# An antibody Fv against YrdA, one mutation at a time

Let us begin with a tryptophan. It sat on a helix of our target, the protein YrdA from Spirochaetales, among leucines, a valine and a histidine, with polar and charged loop residues nearby. All the structures and outcomes we will discuss were computed, and none came from a measurement.

The target sequence: MIAGYNGTQPTIGRHCYVAPTADIIGDAKLGDGVGIWFHATLRADVNSITIGEQTNIQDNCVLHVTKAQALAVGKRCTIGHGAILHACTIEDDCLIGMGSIVLDGSHIGTQCLVGAGSVVPPNKTYPPHSLIIGSPARAIRQLTEEELLHMKQNTLEYWHFGVDLCEGRQTIG

The starting antibody Fv: VH: QVQLQESGPGLVKPSETLSLTCTVSGFSVDIAMWHWVRQAPGKGLEWLGVIGGSGLDIYNTPFTSRLTISVDTSKNQFSLKLSSVTAADTAVYYCARFRRRVLDHWGQGTLVTVSS VL: EIVLTQSPDFQSVTPKEKVTITCRASQSVGNKLHWYQQKPDQSPKLLIKHASTLESGIPSRFSGSGSGTDFTLTINSLEAEDAATYYCQQSKNFLATFGQGTKLEIK

The two are predicted to dock like this:
């Protein structure tokens, strides 16, 4: 369901794929080529959600805000299955691993990988190119060039599949 | 009918930048992935890199420091720049469309010779 | 890095014979292995996609088989126009790796 809240409607860029079972509510702004997959919930009721171009929000993700803090996800990010993003900032080219939790006021720098199942605590900032793991999550090292390449490949693959679905060149069912 | 056509200078001096453009017709550049592949005389096909229609790029490892691929959606084109060229960069350069994991349409190729 | 090794590098063949070309990947690529034909002074042309699916407009004498690491292109009853160089290419990781090529010539 794509619906407004208090007179503010979602804005969806060109070539976005939005799964039939996704919910996008209120002040949600999606850049071009964004993919929102099955059962994802973007609830921008009390503040805004911004999703940069080519970012994919995978199945069962939950994205929410607070009155004080918006949620911003940069360009070309992958938000893995079942991730929970709450009132945080994620810079460009990041991979947020499946089942991870990224809490209020946290700031993930560019080209970071948050390991699957990690819990990023509130108000913590992580430098670019970091591998971020744990509960509470810590930057444990810099990513390798090979890891950065795999992240790009994943984003490109999701973008390609989503654009094909959006343009009717590929079908489900 | 999708058509791809490479264009650019056929002769480039050593140490300069090789620059090519692929013009796409019959299909929007911003909704597919686009590859550059080259073939030195008498040699096999060598993959250079790929760019998605919105600008995400991935390069073959030997070329990461010298190669730039870009997209111009307003002209329905994508392009290649290869810096610091040597005679080893002499090749036929092909552009190709990538869909459903295959290179299904190719340009006719353009020979670029690197020589003094 | 995925490396594709074709065999043979070169084969001189008689028309109407069955020709077999192999491609071996250094690690599994599933069915993401494709075959291209390149005639002299021409661009490559897609023949077989996803290991075994014939591209539209390609003669039925061409077929492909295999999965994982071992793949075969077969030409049943070779024709003179099939003299060309054949390449396998993997697309599992978007690093569009090509085999070194197999050149077929007519005797």
């Amino acid at each position: 369901m794509i619906a407004g809240y208090n007179g503010t409607q979602p804005t969806i860029g060109r070539h976005c794929y939005v799964a039939p079972t996704a919910d996008i509510i209120g002040d949600a702004k999606l850049g071009d080529g964004v993919g929102i997959w099955f059962h994802a919930t973007l609830r921008a009721d009390v503040n805004s959600i911004t999703i940069g171009e080519q970012t994919n929000i995978q199945d069962n993700c939950v994205l929410h805000v607070t009155k004080a803090q918006a949620l911003a996800v940069g360009k070309r990010c992958t938000i893995g299955h079942g991730a929970i993003l709450h009132a945080c900032t994620i810079e460009d080219d990041c991979l947020i691993g499946m089942g991870s939790i990224v809490l209020d006021g946290s700031h993930i720098g560019t080209q970071c990988l948050v390991g699957a199942g990690s819990v990023v605590p509130p108000n913590k900032t992580y430098p670019p190119h970091s591998l971020i793991i744990g509960s509470p999550a810590r930057a444990i090292r810099q990513l390798t060039e090979e890891e950065l390449l795999h992240m790009k490949q994943n984003t490109l693959e999701y973008w390609h599949f989503g654009v094909d679905l959006c343009e009717g060149r590929q079908t489900i069912g | 009918q999708v058509q791809l056509q490479e264009s650019g200078p056929g002769l480039v001096k050593p140490s300069e930048t090789l620059s090519l453009t692929c013009t796409v017709s019959g299909f929007s550049v911003d909704i597919a992935m686009w590859h550059w592949v080259r073939q030195a005389p008498g040699k096999g096909l060598e993959w250079l890199g790929v760019i998605g229609g919105s600008g995400l790029d991935i390069y073959n490892t030997p070329f990461t420091s010298r190669l730039t691929i870009s997209v111009d959606t307003s002209k329905n084109q994508f392009s290649l720049k290869l810096s610091s060229v040597t005679a080893a960069d002499t090749a036929v350069y092909y552009c190709a469309r990538f869909r459903r994991r295959v290179l299904d349409h190719w340009g006719q190729g353009t020979l670029v010779t690197v020589s003094s | 890095e995925i490396v594709l090794t074709q065999s043979p590098d070169f084969q001189s063949v008689t028309p109407k014979e069955k020709v077999t070309i192999t491609c071996r990947a250094s690690q599994s690529v599933g069915n993401k292995l494709h075959w291209y034909q390149q005639k002299p002074d021409q661009s490559p042309k897609l023949l077989i996609k996803h290991a075994s699916t014939l591209e539209s407009g390609i003669p039925s004498r061409f077929s492909g088989s295999g999965s994982g690491t071992d793949f075969t292109l077969t030409i049943n009853s070779l024709e003179a126009e099939d003299a060309a160089t054949y390449y396998c290419q993997q697309s599992k990781n978007f690093l569009a790796t090509f085999g070194q090529g197999t050149k077929l010539e007519i005797k």

I will prefix the antibody's heavy-chain residues with H: and its light-chain residues with L:, leaving target residues bare. Numbering runs sequentially along each chain and follows no antibody scheme. Each design was made from the best design so far and compared with it.

## H:D30E

The binder with H:D30E was predicted to bind more avidly than the starting design. In CDR-H1, H:Asp30 had formed a salt bridge with Arg14. Glutamate kept that bridge and added a hydrogen bond to His15, plausibly through its longer reach. Elsewhere, H:Ile58 met Leu156 and H:Phe98 met His160. This mutation was carried forward.

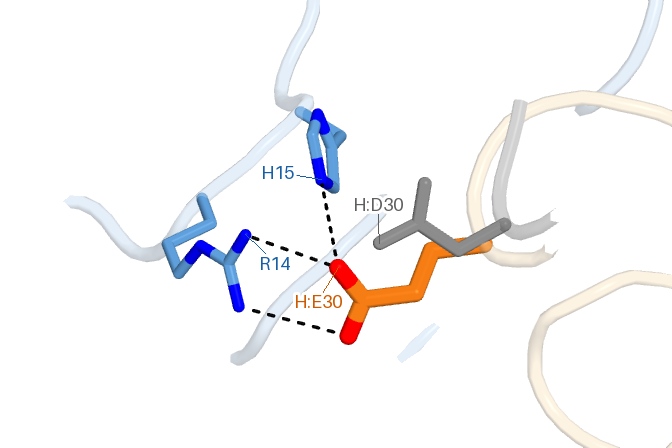
H:D30E beside Arg14 and His15, with the old side chain gray, the new one orange and target residues blue. Dashes in these pictures mark polar contacts in a single prediction; the text goes by what most predictions agree on, which may be fewer bonds.

## H:R101H

In silico, the H:R101H variant's affinity was on par with the best design so far. In CDR-H3, H:Arg101 had made a salt bridge with Glu157 and a backbone hydrogen bond to His160, whereas histidine found no lasting partner. New contacts elsewhere, including a salt bridge from H:Arg99 to Asp164, may have compensated. Arginine stayed.

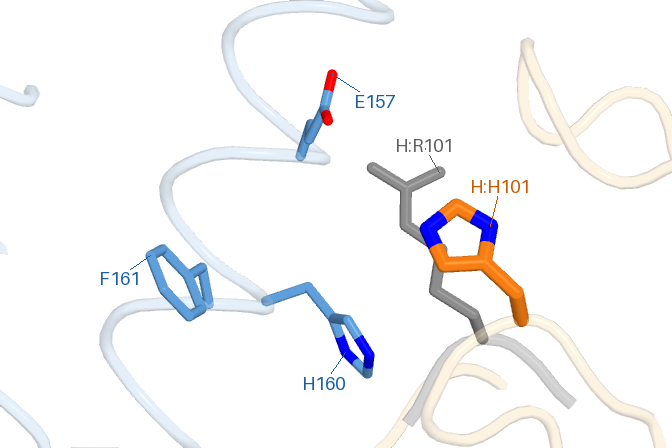
H:R101H with Glu157, His160 and Phe161.

## H:I31L

For the H:I31L variant, predicted binding persisted essentially unchanged. H:Ile31, in CDR-H1, had rested against His15, Val163 and Glu167. Leucine kept His15 and Val163, suggesting that a similar aliphatic side chain could serve without touching Glu167. Isoleucine was retained.

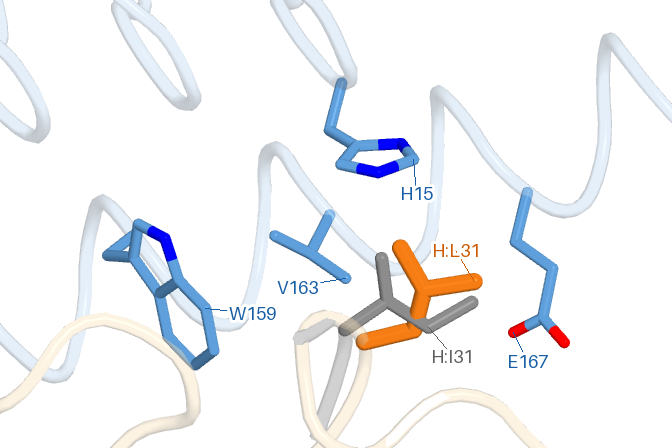
H:I31L with His15, Trp159, Val163 and Glu167.

## H:I31H

Modelled binding under H:I31H was impaired. Histidine lay against His15 and hydrogen-bonded to it, but gave up isoleucine's contacts with Val163 and Glu167. Since leucine had managed without Glu167, the hydrophobic contact with Val163 seemed the costlier loss. The mutation was dropped.

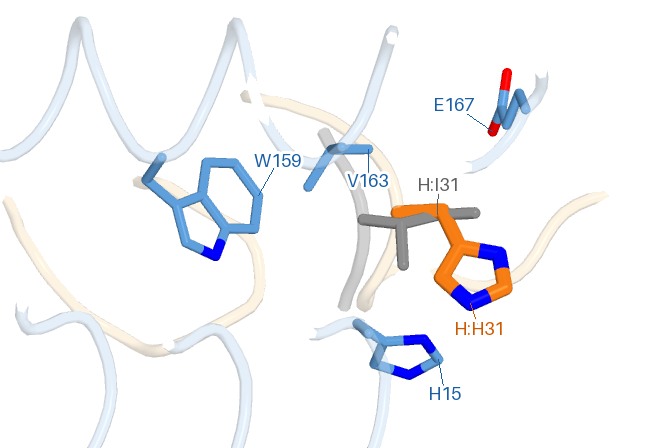
H:I31H with His15, Trp159, Val163 and Glu167.

## H:R100D

As a result of H:R100D, predicted affinity was neither gained nor lost. H:Arg100, in CDR-H3, had leaned against Arg169, placing positive charges together. Aspartate instead sat near the negative Asp164, so the design may simply have traded one repulsion for another. Arginine remained.

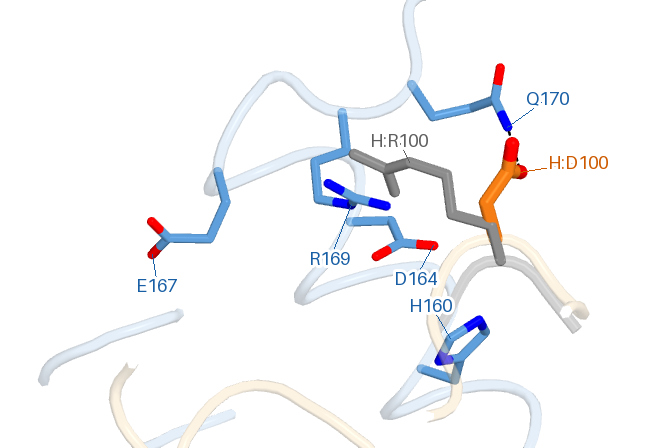
H:R100D with His160, Asp164, Glu167, Arg169 and Gln170.

## H:I31N

Consider H:I31N, which worsened computed binding. Asparagine offered a hydrogen bond to His15 in place of isoleucine's close fit against His15, Val163 and Glu167. As with histidine, a polar bond apparently could not repay the loss of nonpolar contact. Isoleucine stayed.

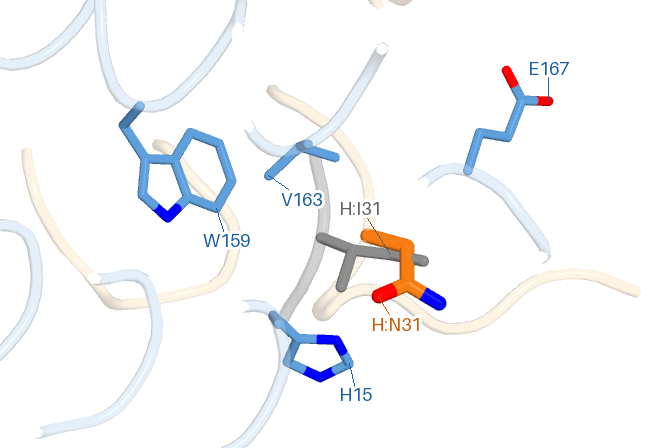
H:I31N with His15, Trp159, Val163 and Glu167.

## H:R100N

The binder with H:R100N was expected to bind about as avidly as the best design so far. Neutral asparagine removed this position's like-charge pairing with Arg169, but also its contact there, and only grazed His160, Asp164 and Gln170. Meanwhile, H:Ile31 and H:Arg99 picked up contacts with Arg169. Relieving the repulsion seemed to buy little, and the mutation was not kept.

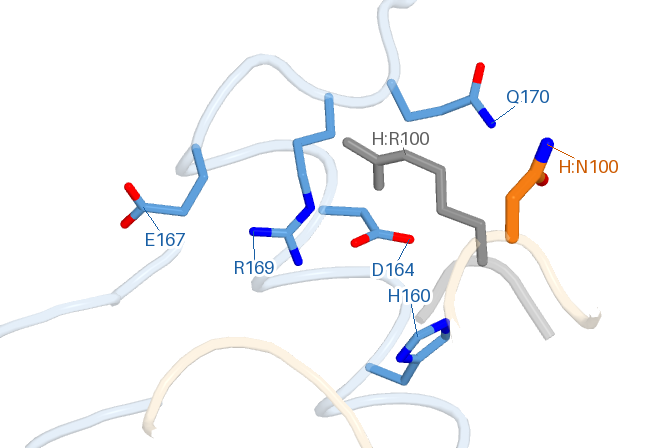
H:R100N with His160, Asp164, Glu167, Arg169 and Gln170.

## H:G52N

In silico, the H:G52N variant's affinity improved greatly over the best design so far. Here we reach our tryptophan. Lacking a side chain, H:Gly52 in CDR-H2 had scarcely reached Leu156 and Trp159. Asparagine settled against both and hydrogen-bonded to Gln54, probably filling a gap between the target's helix and loop.

Nearby, H:Ser54 lost a hydrogen bond to Gln54, while H:Ile31, H:Arg99 and H:Arg100 gained contacts with Arg169. The best design so far became H:D30E/G52N.

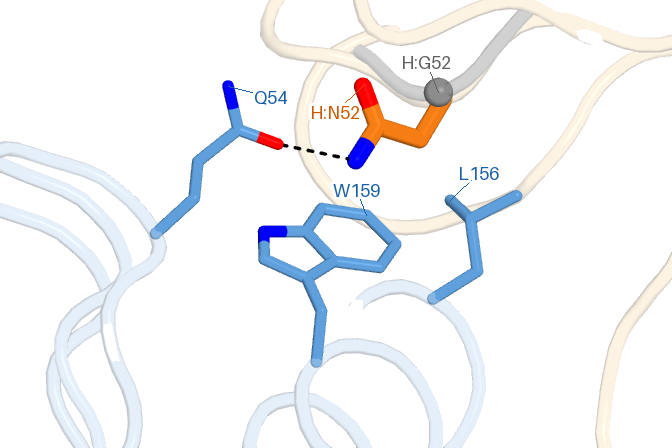
H:G52N with Gln54, Leu156 and Trp159.

## H:S54L

For the H:S54L variant, predicted binding improved. H:Ser54, also in CDR-H2, had rested against Gln54. Leucine covered both Asp32 and Gln54 and made a backbone hydrogen bond to the latter. Even polar residues offer carbon surfaces, and the larger side chain probably made use of them.

The surroundings shifted too: H:Arg99 left the like charge of Arg169 for a salt bridge with Glu167, while H:Ile31 lost contacts with both. The mutation was carried forward.

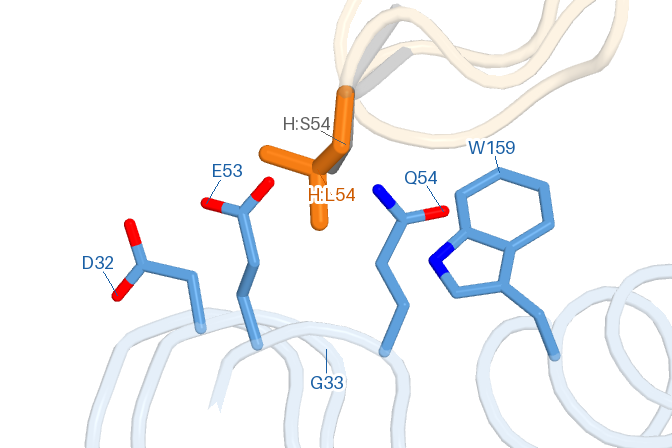
H:S54L with Asp32, Gly33, Glu53, Gln54 and Trp159.

## H:N52L

Modelled binding under H:N52L was severely impaired. Leucine still touched Leu156 and Trp159, but could not make asparagine's hydrogen bond to Gln54, and the backbone bond from H:Leu54 to Gln54 disappeared as well. Filling the space was apparently insufficient without a polar link to that loop. Asparagine was retained.

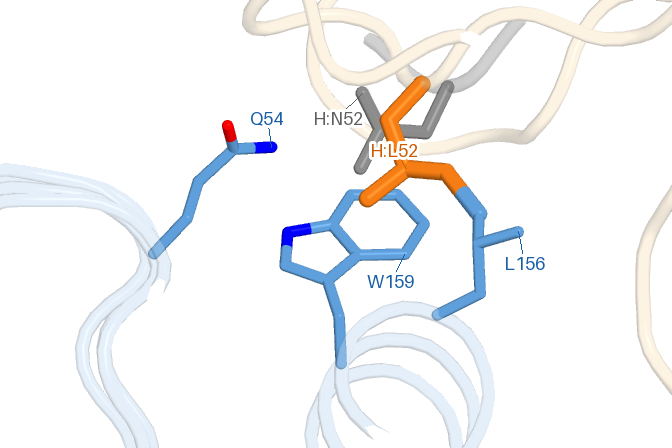
H:N52L with Gln54, Leu156 and Trp159.

## H:D57Y

With H:D57Y, computed affinity was neither gained nor lost. In CDR-H2, H:Asp57 had held Lys152 through a salt bridge and a backbone hydrogen bond, and tyrosine kept only the latter. Either the bridge contributed little, or new contacts from H:Leu56, H:Ile58 and H:Arg100 offset its loss. Aspartate stayed.

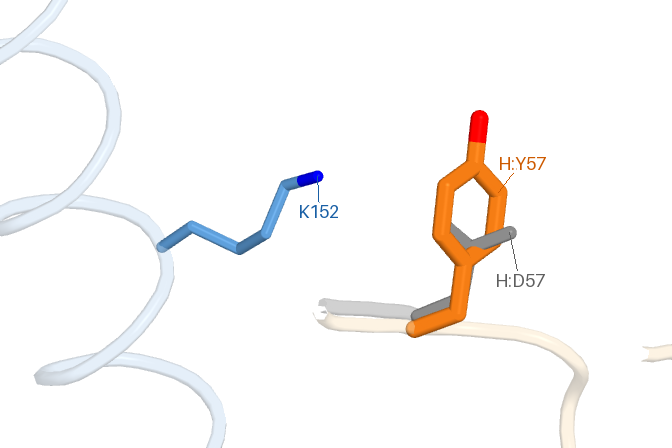
H:D57Y with Lys152.

## H:N52S

Now take H:N52S, which sharply worsened predicted binding. Serine preserved the hydrogen bond to Gln54 and the contact with Trp159, but no longer lay against Leu156. Together with the glycine and leucine designs, this suggested that the position needed both a polar group and enough bulk to reach Leu156. Asparagine remained.

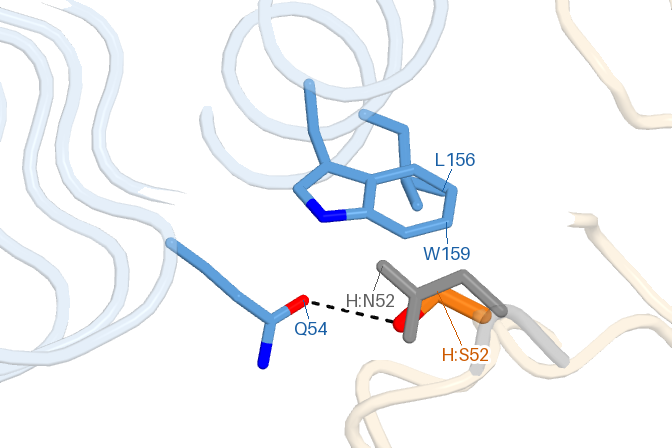
H:N52S with Gln54, Leu156 and Trp159.

## H:R100M

The binder with H:R100M was predicted to bind about as avidly as the best design so far. By now, H:Arg100 only skimmed His160, Asp164 and Glu167. Methionine made closer contact with Asp164 and Arg169, but H:Arg99 lost its bridge to Glu167 and approached the positive Arg169. These changes may have cancelled, or the position may have mattered little. Arginine was kept.

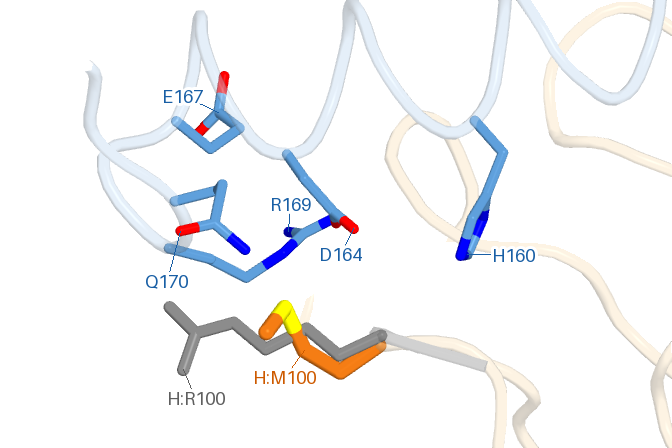
H:R100M with His160, Asp164, Glu167, Arg169 and Gln170.

## H:L54M

In silico, the H:L54M variant's affinity was level with the best design so far. Methionine preserved leucine's contacts with Asp32 and Gln54, including the backbone hydrogen bond, and also reached Glu53 and Trp159. The contacts did not explain why this wider reach brought no gain. Leucine stayed.

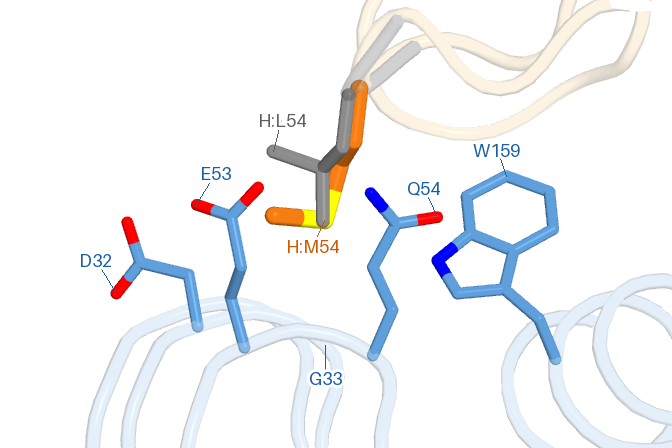
H:L54M with Asp32, Gly33, Glu53, Gln54 and Trp159.

## H:D30E/G52N/S54L

The best design overall was H:D30E/G52N/S54L, with a confidently modelled interface and far better predicted binding than the start.

Its sequence: VH: QVQLQESGPGLVKPSETLSLTCTVSGFSVEIAMWHWVRQAPGKGLEWLGVINGLGLDIYNTPFTSRLTISVDTSKNQFSLKLSSVTAADTAVYYCARFRRRVLDHWGQGTLVTVSS VL: EIVLTQSPDFQSVTPKEKVTITCRASQSVGNKLHWYQQKPDQSPKLLIKHASTLESGIPSRFSGSGSGTDFTLTINSLEAEDAATYYCQQSKNFLATFGQGTKLEIK

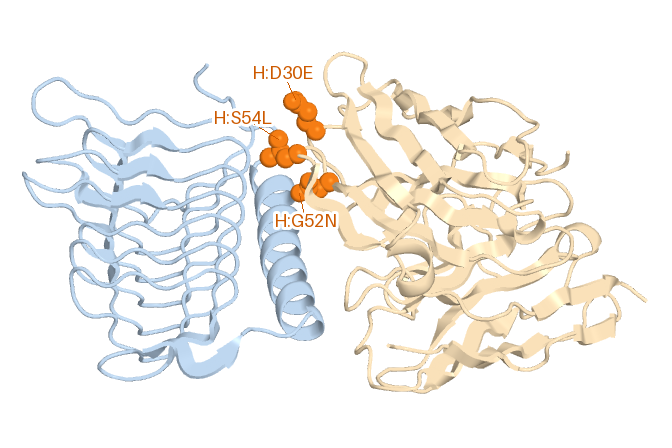
The whole complex, with the target pale blue, the binder pale orange and the H:D30E/G52N/S54L side chains as orange spheres.

So what did this target want from a binder? Most clearly, the predictions favored asparagine at H:52, lying against Leu156 and Trp159 while hydrogen-bonding to Gln54. They also favored leucine or methionine at H:54 over Asp32 and Gln54, glutamate at H:30 to engage Arg14 and His15, and isoleucine or leucine at H:31 against His15 and Val163.

Along the helix, H:Met33, H:Leu56, H:Ile58, H:Phe98 and L:Phe94 supplied nonpolar surface. L:Asn93 made a backbone hydrogen bond to Gln153, and H:Arg99 paired with Glu167 in the following loop. None of these was varied, so their preferences remained untested. H:57, H:100 and H:101 tolerated the replacements tried, even when a salt bridge vanished.

The predictions argued against glycine, serine or leucine at H:52, serine at H:54, and polar histidine or asparagine at H:31. Beside the tryptophan, they favored a side chain that both filled the space and made a hydrogen bond.